# Designing a minibinder for FdhD, mutant by mutant

The target is FdhD, a formate dehydrogenase accessory sulfurtransferase from Bacillota; the sequence here may be a single domain of it. The binding site spans helices, strands and loops, mixing hydrophobic patches with charged side chains.

Target sequence: MSCNQTSSCHEYPCLLYRNGRTEASSAMLSDEVEWDLWLNGRCVRHMTSSPHELDVLAVGYCLQQGLIEDGQAIRAFYETRGVSVAVVGVKQALASSRKAMTVTAERLCSYGTLLDELSAAHHVTHGVHEGALVQDGVVLAYAEDVSRYNVLDRLAGEIYLRNIDTSQAVLVFSGRVPQQVAEKASSLGVSCIASRAMATSAGIEAAERLGLTLVCALRSDSFRLFTHEERIIKSYDKDLCSL

Starting binder, 70 residues: MSREEREERLRERLSWAAFRIDYRLRREAYREAPEELKPGEEVEVKKTPEFLRKFERLYNEAAREIRRRA

Backbone model:
Amino acid sequence: MSCNQTSSCHEYPCLLYRNGRTEASSAMLSDEVEWDLWLNGRCVRHMTSSPHELDVLAVGYCLQQGLIEDGQAIRAFYETRGVSVAVVGVKQALASSRKAMTVTAERLCSYGTLLDELSAAHHVTHGVHEGALVQDGVVLAYAEDVSRYNVLDRLAGEIYLRNIDTSQAVLVFSGRVPQQVAEKASSLGVSCIASRAMATSAGIEAAERLGLTLVCALRSDSFRLFTHEERIIKSYDKDLCSL
Amino acid sequence: MSREEREERLRERLSWAAFRIDYRLRREAYREAPEELKPGEEVEVKKTPEFLRKFERLYNEAAREIRRRA
């Protein structure tokens, strides 16, 4: 199987300039598609996305926008130039744990390479964003898309379609965390987002208001902790508690 | 690293590999679906017997390598 078929990407010719020299070369580039999203027979959005699993994205977008609720049974269908979502009944909502979520700093650092390890397209093209829901080292869902906002919508679709309880999960994310990302992350039902990138000041303020633990610059040996730090158990805190 | 910590790390790496392989095969199957779906038809990736056999083969290869390096 070729990488192109598994990564939603294509090889394109280019010129490589390096050390004062230019040569013919090529690069693998991520694909994107435009399509219309319909809800109950009305077009609600013109979408641009990676070309895979458009039904998951359509469902997730509608959930994230409040156009449908997770207590509704929904179906997704292809249309001529897009995907249609229809409410077809009632769905039993998944009960979520009410326990406070915590995670150790050591465990968070172990997620520093997670997205690289899960990536289908990112390490080849560098043209997609990624997100994963992970609990106790177990991946519950993963998404990638050319748009970081679509990644979060895809995760919302995965949560709905797979009946995932996210209350004890960490969202590991590749992109920057402005206010909109913090809001979308909170809507997934997580209490913690750990991004490999940084946040904006408005993103930090939103995370604080939303009760979301915000971790940035996640690496295998370090991270920056901005809000609701009590959810992150540090090694020295464990030692002090045992004194 | 304790024996229990090494075993936990191994289980995590195996689970990550399983998820990666499932995700890639799911995307592969989606791209092979007919692009000319009739209006109103559902789009769904089915885990056929062929899908499951391919998953098992790829997972066993990855798991052997992960265990060899552990």
């Amino acid at each position: 199987m070729s990488c192109n078929q598994t990564s939603s990407c294509h090889e394109y010719p280019c010129l490589l300039y390096r050390n004062g020299r230019t040569e013919a070369s090529s690069a693998m580039l991520s694909d994107e598609v435009e399509w219309d999203l319909w809800l109950n027979g009305r077009c609600v959005r013109h979408m641009t996305s990676s070309p895979h699993e458009l039904d998951v994205l359509a469902v997730g977008y509608c959930l994230q926008q409040g156009l449908i609720e997770d207590g509704q049974a929904i179906r997704a269908f292809y249309e001529t130039r897009g995907v249609s979502v229809a409410v077809v009944g009632v769905k039993q909502a998944l009960a979520s744990s009410r326990k406070a979520m915590t995670v150790t700093a050591e465990r968070l650092c172990s997620y520093g390479t997670l997205l690289d390890e899960l990536s289908a397209a990112h390490h080849v093209t560098h043209g997609v964003h990624e997100g994963a829901l992970v609990q106790d080292g177990v991946v519950l869902a993963y998404a990638e898309d050319v748009s970081r906002y679509n990644v979060l919508d895809r995760l919302a679709g995965e949560i709905y379609l797979r009946n995932i309880d996210t209350s004890q999960a960490v969202l590991v994310f590749s992109g920057r965390v402005p206010q909109q990302v913090a809001e979308k992350a909170s809507s997934l039902g997580v209490s913690c987002i750990a991004s490999r990138a940084m946040a904006t000041s408005a993103g930090i303020e939103a995370a604080e208001r939303l009760g979301l633990t915000l971790v940035c610059a996640l690496r295998s040996d370090s991270f920056r902790l901005f809000t609701h730090e009590e959810r992150i158990i540090k090694s020295y805190d464990k030692d002090l508690c045992s004194l | 690293m304790s024996r229990e910590e090494r075993e936990e790390r191994l289980r995590e790496r195996l689970s990550w590999a399983a998820f990666r392989i499932d995700y890639r095969l799911r995307r592969e199957a989606y791209r092979e679906a007919p692009e000319e779906l009739k209006p109103g038809e559902e789009v769904e990736v089915k885990k056929t017997p062929e899908f499951l056999r391919k998953f098992e083969r790829l997972y066993n290869e990855a798991a052997r390598e992960i265990r060899r390096r552990a």

The binder's first helix lies across target Leu114, Glu117, Val139 and Tyr142, while the following loop meets the target strand around Tyr78. All structures and binding effects here are computed, not measured.

Each mutant is made from and compared with the current lead, the best design so far. Residues belong to the binder unless marked as the target's.

## 1. Arg20 and Glu42

Q: What happens with glutamate in place of Arg20 and leucine in place of Glu42?

A: The mutant is predicted to bind far worse. Arg20, on the helix, hydrogen-bonds to the backbone of target Glu117, while Glu42, in the loop, pairs with target Arg75. Neither replacement offers the same chemistry, but the mutant cannot be placed reliably, leaving the cause uncertain.

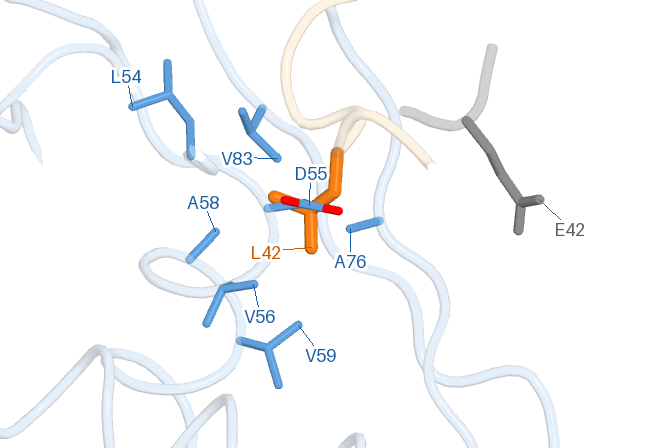
Leucine (orange) in place of Glu42 (gray), overlaid on the earlier pose, with target Leu54, Asp55 and Ala76 in blue. Here and below, any dashes link polar atoms that lie close in one sampled model; the discussion ignores those that don't recur across predictions.

## 2. Val43

Q: How does alanine in place of Val43 fare?

A: It is inferior by the score. This loop valine rests against target Tyr78. No dependable complex emerges, but alanine is probably too small to keep that contact.

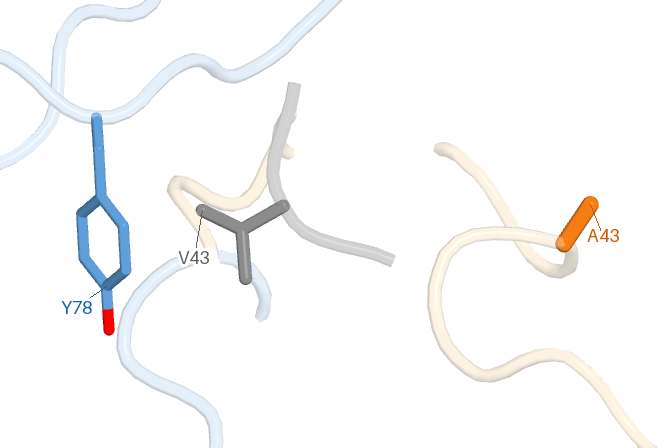
Alanine in place of Val43, overlaid on the earlier pose beside target Tyr78.

## 3. Arg27 and Pro39

Q: What about lysine in place of Arg27 and serine in place of Pro39?

A: Predicted binding is far worse. From the helix, Arg27 hydrogen-bonds to target Ser8, lies against target His52 and pairs with target Glu144; Pro39 only grazes the surface. Lysine keeps the charge but lacks arginine's flat, hydrogen-bonding tip. That may matter, though the mutant's placement is uncertain and serine could also loosen the loop.

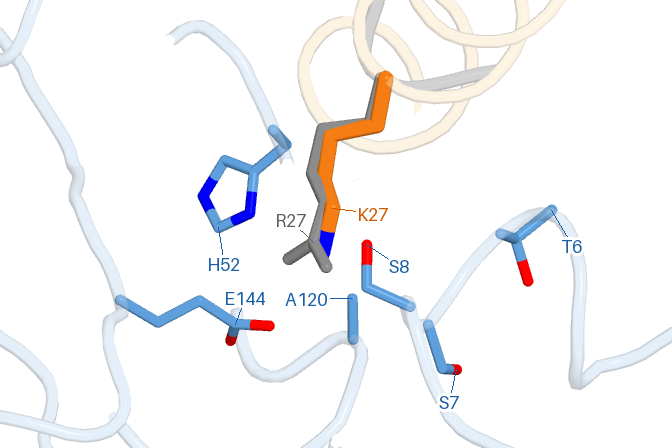
Lysine in place of Arg27, overlaid on the earlier pose near target Ser8, His52 and Glu144.

## 4. Arg13 and Arg20

Q: What follows from tyrosine in place of Arg13 and asparagine in place of Arg20?

A: By the score, this mutant is far inferior. Both helix arginines engage target Glu117, Arg13 through a salt bridge and Arg20 at its backbone. Neutral replacements plausibly weaken that hold, although no trustworthy structure shows it.

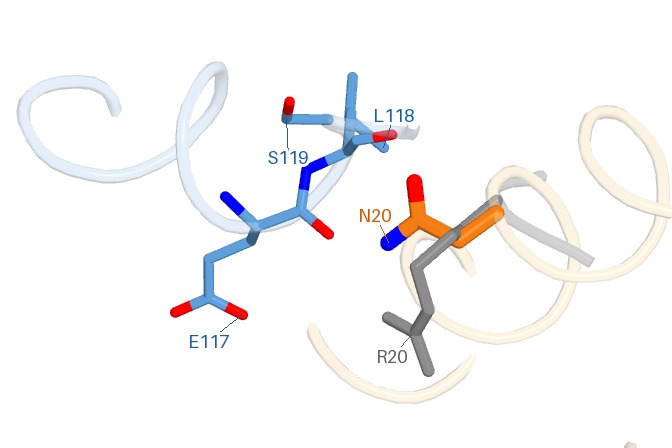
Asparagine in place of Arg20, overlaid on the earlier pose near target Glu117 and Leu118.

## 5. Arg13

Q: What does lysine in place of Arg13 do?

A: It is predicted to bind better and becomes the current lead. Lysine preserves the salt bridge to target Glu117, so the contacts do not explain the gain.

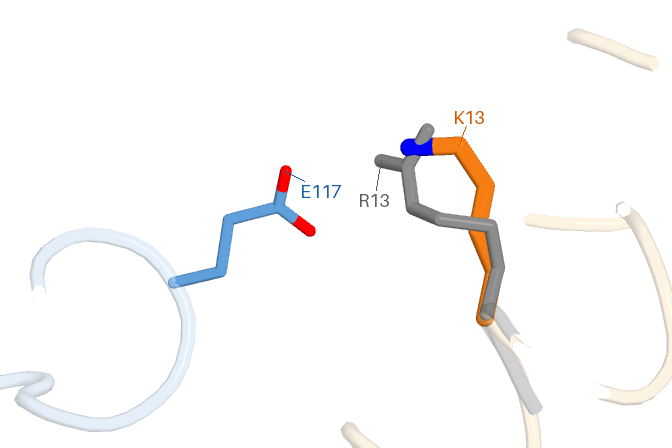
Lysine in place of Arg13, with target Glu117.

## 6. Glu12 and Glu44

Q: How about tyrosine in place of Glu12 and lysine in place of Glu44?

A: The pair is far inferior by the score. Glu12, on the helix, pairs with target Arg107 and sits against target Gly137; Glu44, in the loop, has no lasting partner. Tyrosine might crowd that glycine, but without a reliable complex this is conjecture.

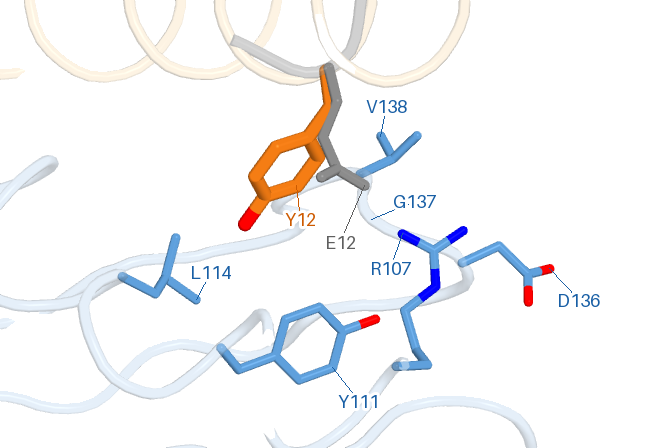
Tyrosine in place of Glu12, overlaid on the earlier pose near target Arg107 and Gly137.

## 7. Pro34

Q: What is the effect of arginine in place of Pro34?

A: Binding is predicted to be far worse. Pro34, late in the helix, touches target Tyr78. A long, charged side chain may fit poorly here, though the mutant's position is unresolved.

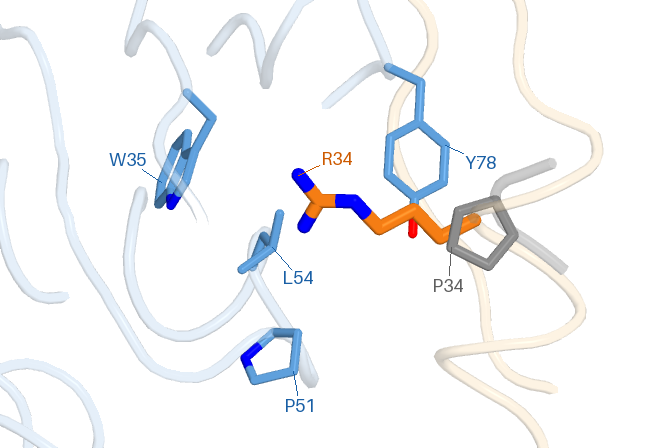
Arginine in place of Pro34, overlaid on the earlier pose near target Leu54 and Tyr78.

## 8. Glu41 and Glu42

Q: What if the loop carries valine in place of Glu41 and methionine in place of Glu42?

A: Predicted binding is about the same, and the current lead stays. Glu41 only brushes the target strand, while Glu42 pairs with target Arg75. The mutant shifts, setting Val41 against target Leu161 and Met42 against target Glu53. New packing may offset the lost salt bridge.

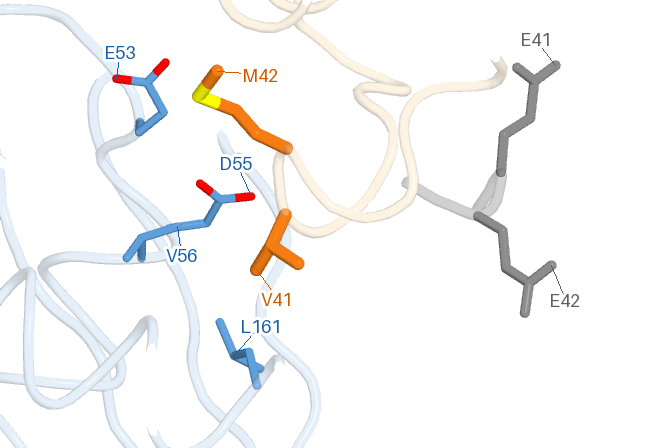
Valine and methionine in place of Glu41 and Glu42, with the old binder overlaid, near target Glu53 and Leu161.

## 9. Arg24 and Leu37

Q: How do glutamine in place of Arg24 and isoleucine in place of Leu37 perform?

A: The mutant is superior by the score, and both mutations are kept. Helix position 24 only skims the target either way. In the loop, Ile37 settles against target Asp55, whereas leucine has no stable contact. This may help, but neither mutation is tested alone.

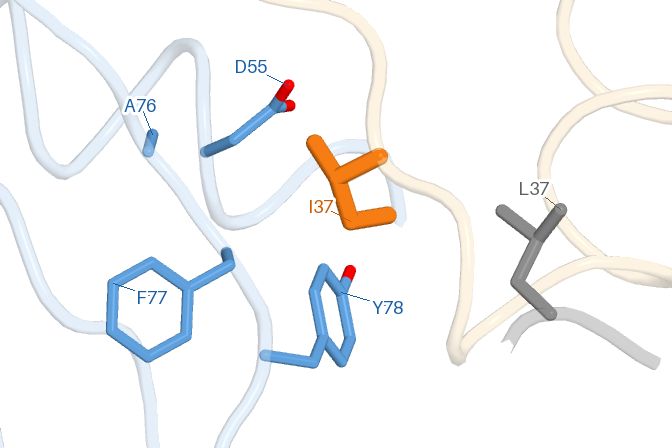
Isoleucine in place of Leu37, with the old binder overlaid, near target Asp55 and Tyr78.

## 10. Glu28 and Arg31

Q: What comes of tyrosine in place of Glu28 and glutamate in place of Arg31?

A: This mutant is predicted to bind worse. On the helix, Glu28 rests on target Gln5 and Arg31 grazes the same target loop. Neither replacement holds a contact, and Glu8 loses its salt bridge to target Arg107; both effects may contribute.

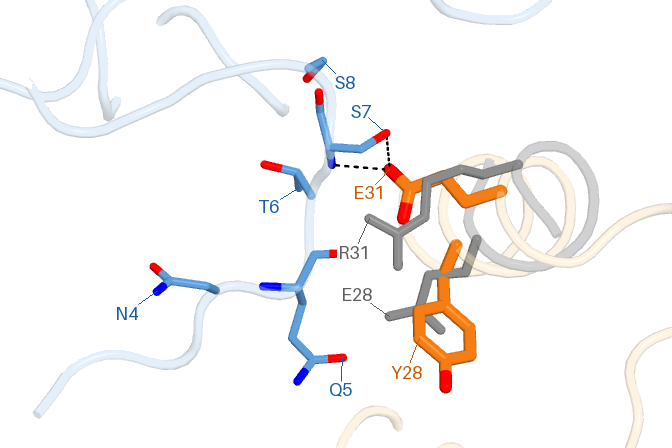
Tyrosine and glutamate in place of Glu28 and Arg31, with target Asn4 through Ser8.

## 11. Glu12 and Trp16

Q: What about aspartate in place of Glu12 and serine in place of Trp16?

A: The result is inferior by the score. Aspartate keeps glutamate's contacts. Trp16, on the helix, covers target Tyr111, Leu114 and Glu117 and hydrogen-bonds to the backbone of target Gly137. Serine hardly reaches this patch and the binder shifts, making the missing ring the likelier cause.

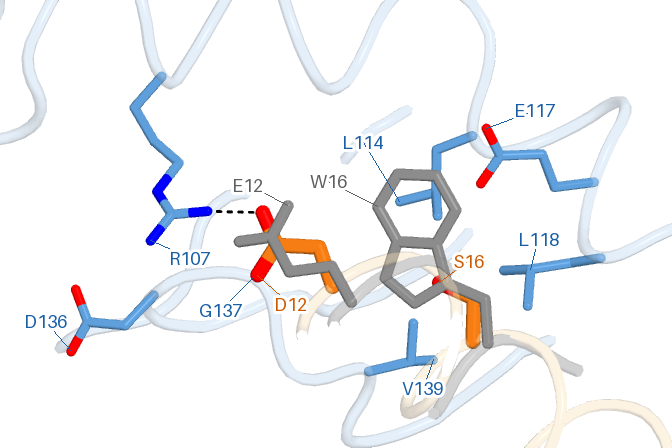
Aspartate and serine in place of Glu12 and Trp16, with target Arg107, Leu114 and Gly137.

## 12. Arg27 and Glu44

Q: How does the binder respond to proline in place of Arg27 and aspartate in place of Glu44?

A: It is predicted to bind far worse. Proline cannot reproduce Arg27's bonds to target Ser8, His52 and Glu144, and may kink the helix. Shortening Glu44, now paired with target Arg162, could also hurt. No credible placement distinguishes these possibilities.

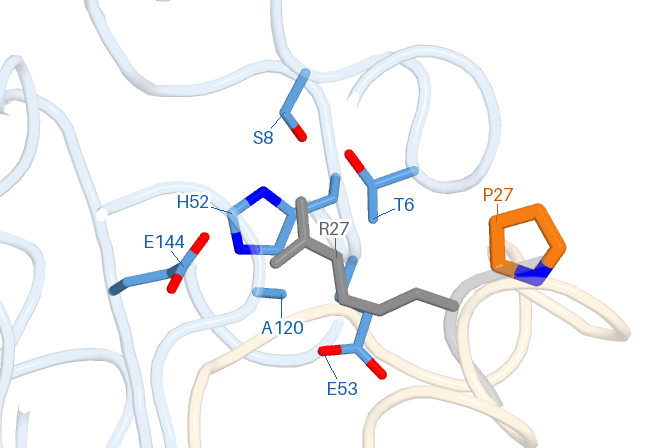
Proline in place of Arg27, overlaid on the earlier pose near target Ser8, His52 and Glu144.

## 13. Trp16 and Lys38

Q: What happens with arginine in place of Trp16 and glutamate in place of Lys38?

A: By the score, it is inferior. Arg16 touches target Leu114 and pairs with target Glu117, but Lys13 loses that partner, and tryptophan's contacts with target Tyr111 and Gly137 disappear. Loop position 38 stays peripheral, so the trade at position 16 probably matters more.

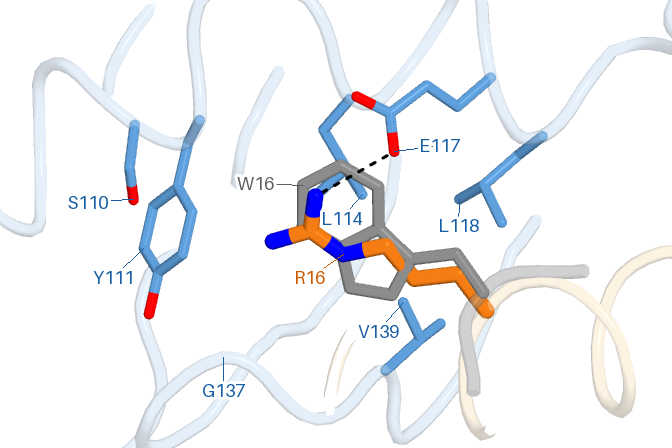
Arginine in place of Trp16, with target Tyr111, Leu114 and Glu117.

## 14. Glu12 and Pro34

Q: What follows from threonine in place of Glu12 and alanine in place of Pro34?

A: The mutant is predicted to bind far better and becomes the current lead. Thr12 stays against target Gly137 without the salt bridge to target Arg107, and Ala34 gives up a faint contact with target Tyr78.

The binder shifts: Gly40 and Glu41 gain backbone hydrogen bonds with target Tyr78, and Glu42 pairs with target Arg75, while Arg26 loses its salt bridges. Better seating of the loop may explain the gain, which cannot be assigned to either mutation alone.

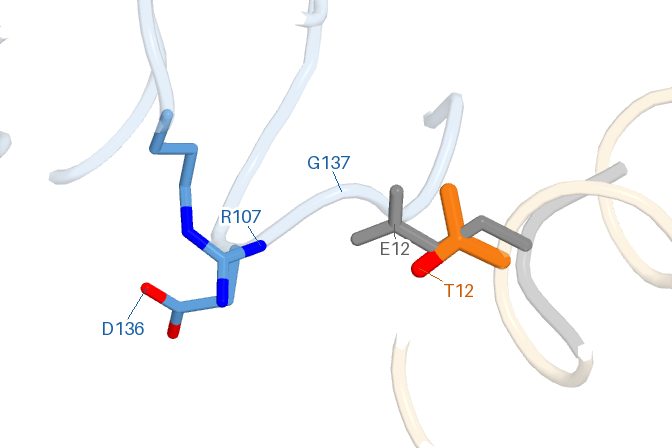
Threonine in place of Glu12, with target Arg107, Asp136 and Gly137.

## 15. Trp16 and Glu41

Q: How do arginine in place of Trp16 and aspartate in place of Glu41 fare?

A: Predicted binding is worse. Asp41 retains the backbone bond to target Tyr78. Arg16 lacks tryptophan's packing against target Tyr111 and Val139, and apparently displaces Lys13 from target Glu117.

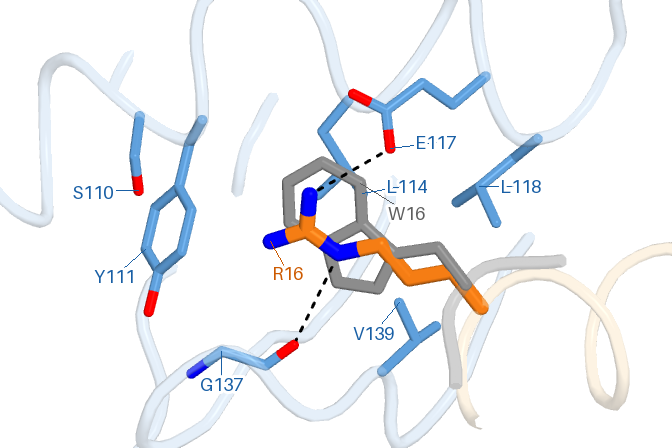
Arginine in place of Trp16, with target Tyr111, Glu117 and Val139.

## 16. Lys13 and Pro39

Q: What about asparagine in place of Lys13 and valine in place of Pro39?

A: This pair is inferior by the score. Short, neutral Asn13 loses the salt bridge to target Glu117. Val39 meets target Glu79 and Thr80 more fully than proline does, but that seems insufficient compensation.

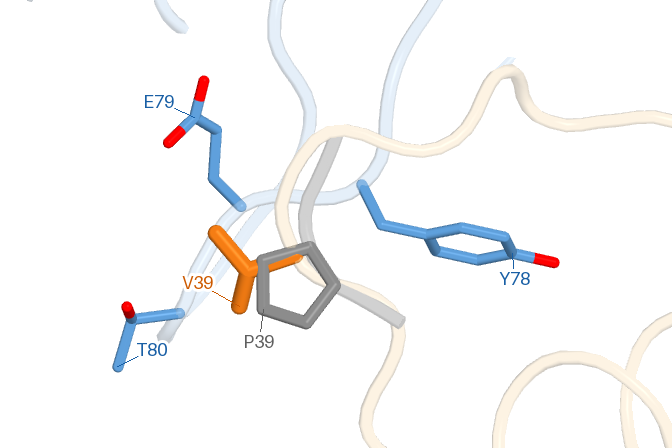
Valine in place of Pro39, with target Tyr78, Glu79 and Thr80.

## 17. Thr12 and Trp16

Q: What comes of glutamate in place of Thr12 and arginine in place of Trp16?

A: The mutant is predicted to bind far worse. Glu12 regains target Arg107 and Arg16 pairs with target Glu117, but Lys13 and Arg20 lose their bonds to that glutamate. Much of tryptophan's packing also goes, suggesting that the new salt bridges are a poor exchange.

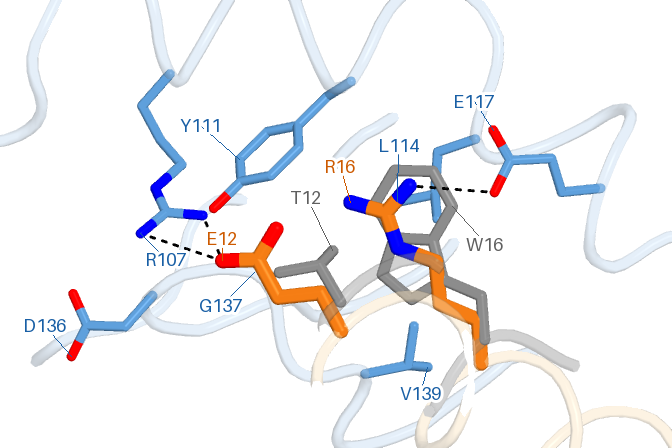
Glutamate and arginine in place of Thr12 and Trp16, with target Arg107, Leu114 and Glu117.

## What this target wants

The best design is mutant 14, predicted to bind far better than the start, with a confidently modelled interface. It carries the substitutions Thr12, Lys13, Gln24, Ala34 and Ile37.

Final sequence: MSREEREERLRTKLSWAAFRIDYQLRREAYREAAEEIKPGEEVEVKKTPEFLRKFERLYNEAAREIRRRA

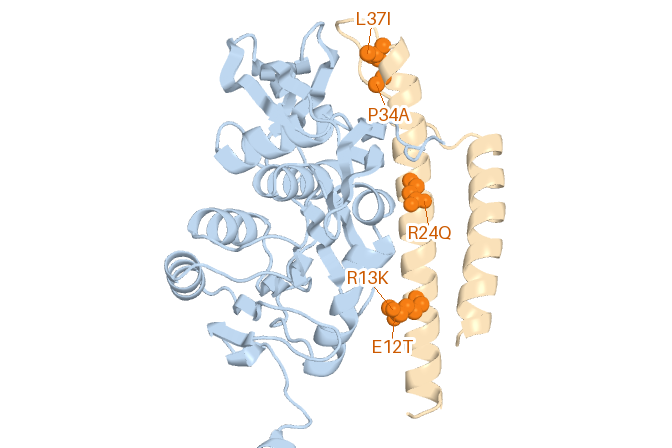
The final complex, with the target pale blue, the binder pale orange and side chains that differ from the start as orange spheres.

On the helix, the predictions favor tryptophan at position 16 over the target's Leu114 patch, lysine at 13 beside target Glu117, and arginines at 20 and 27 for their hydrogen bonds. Phe19, Tyr23 and Tyr30 add aromatic packing, although no mutant tests them. Compact Thr12 and Ala34 are favored as a pair.

In the loop, the predictions favor backbone bonding from Gly40 and Glu41 to target Tyr78, with Ile37 against that tyrosine and valine rather than alanine at 43. They argue against arginine at 34 and, from paired mutations only, against serine or arginine at 16, neutral residues at 13, and replacing Arg20 or Arg27.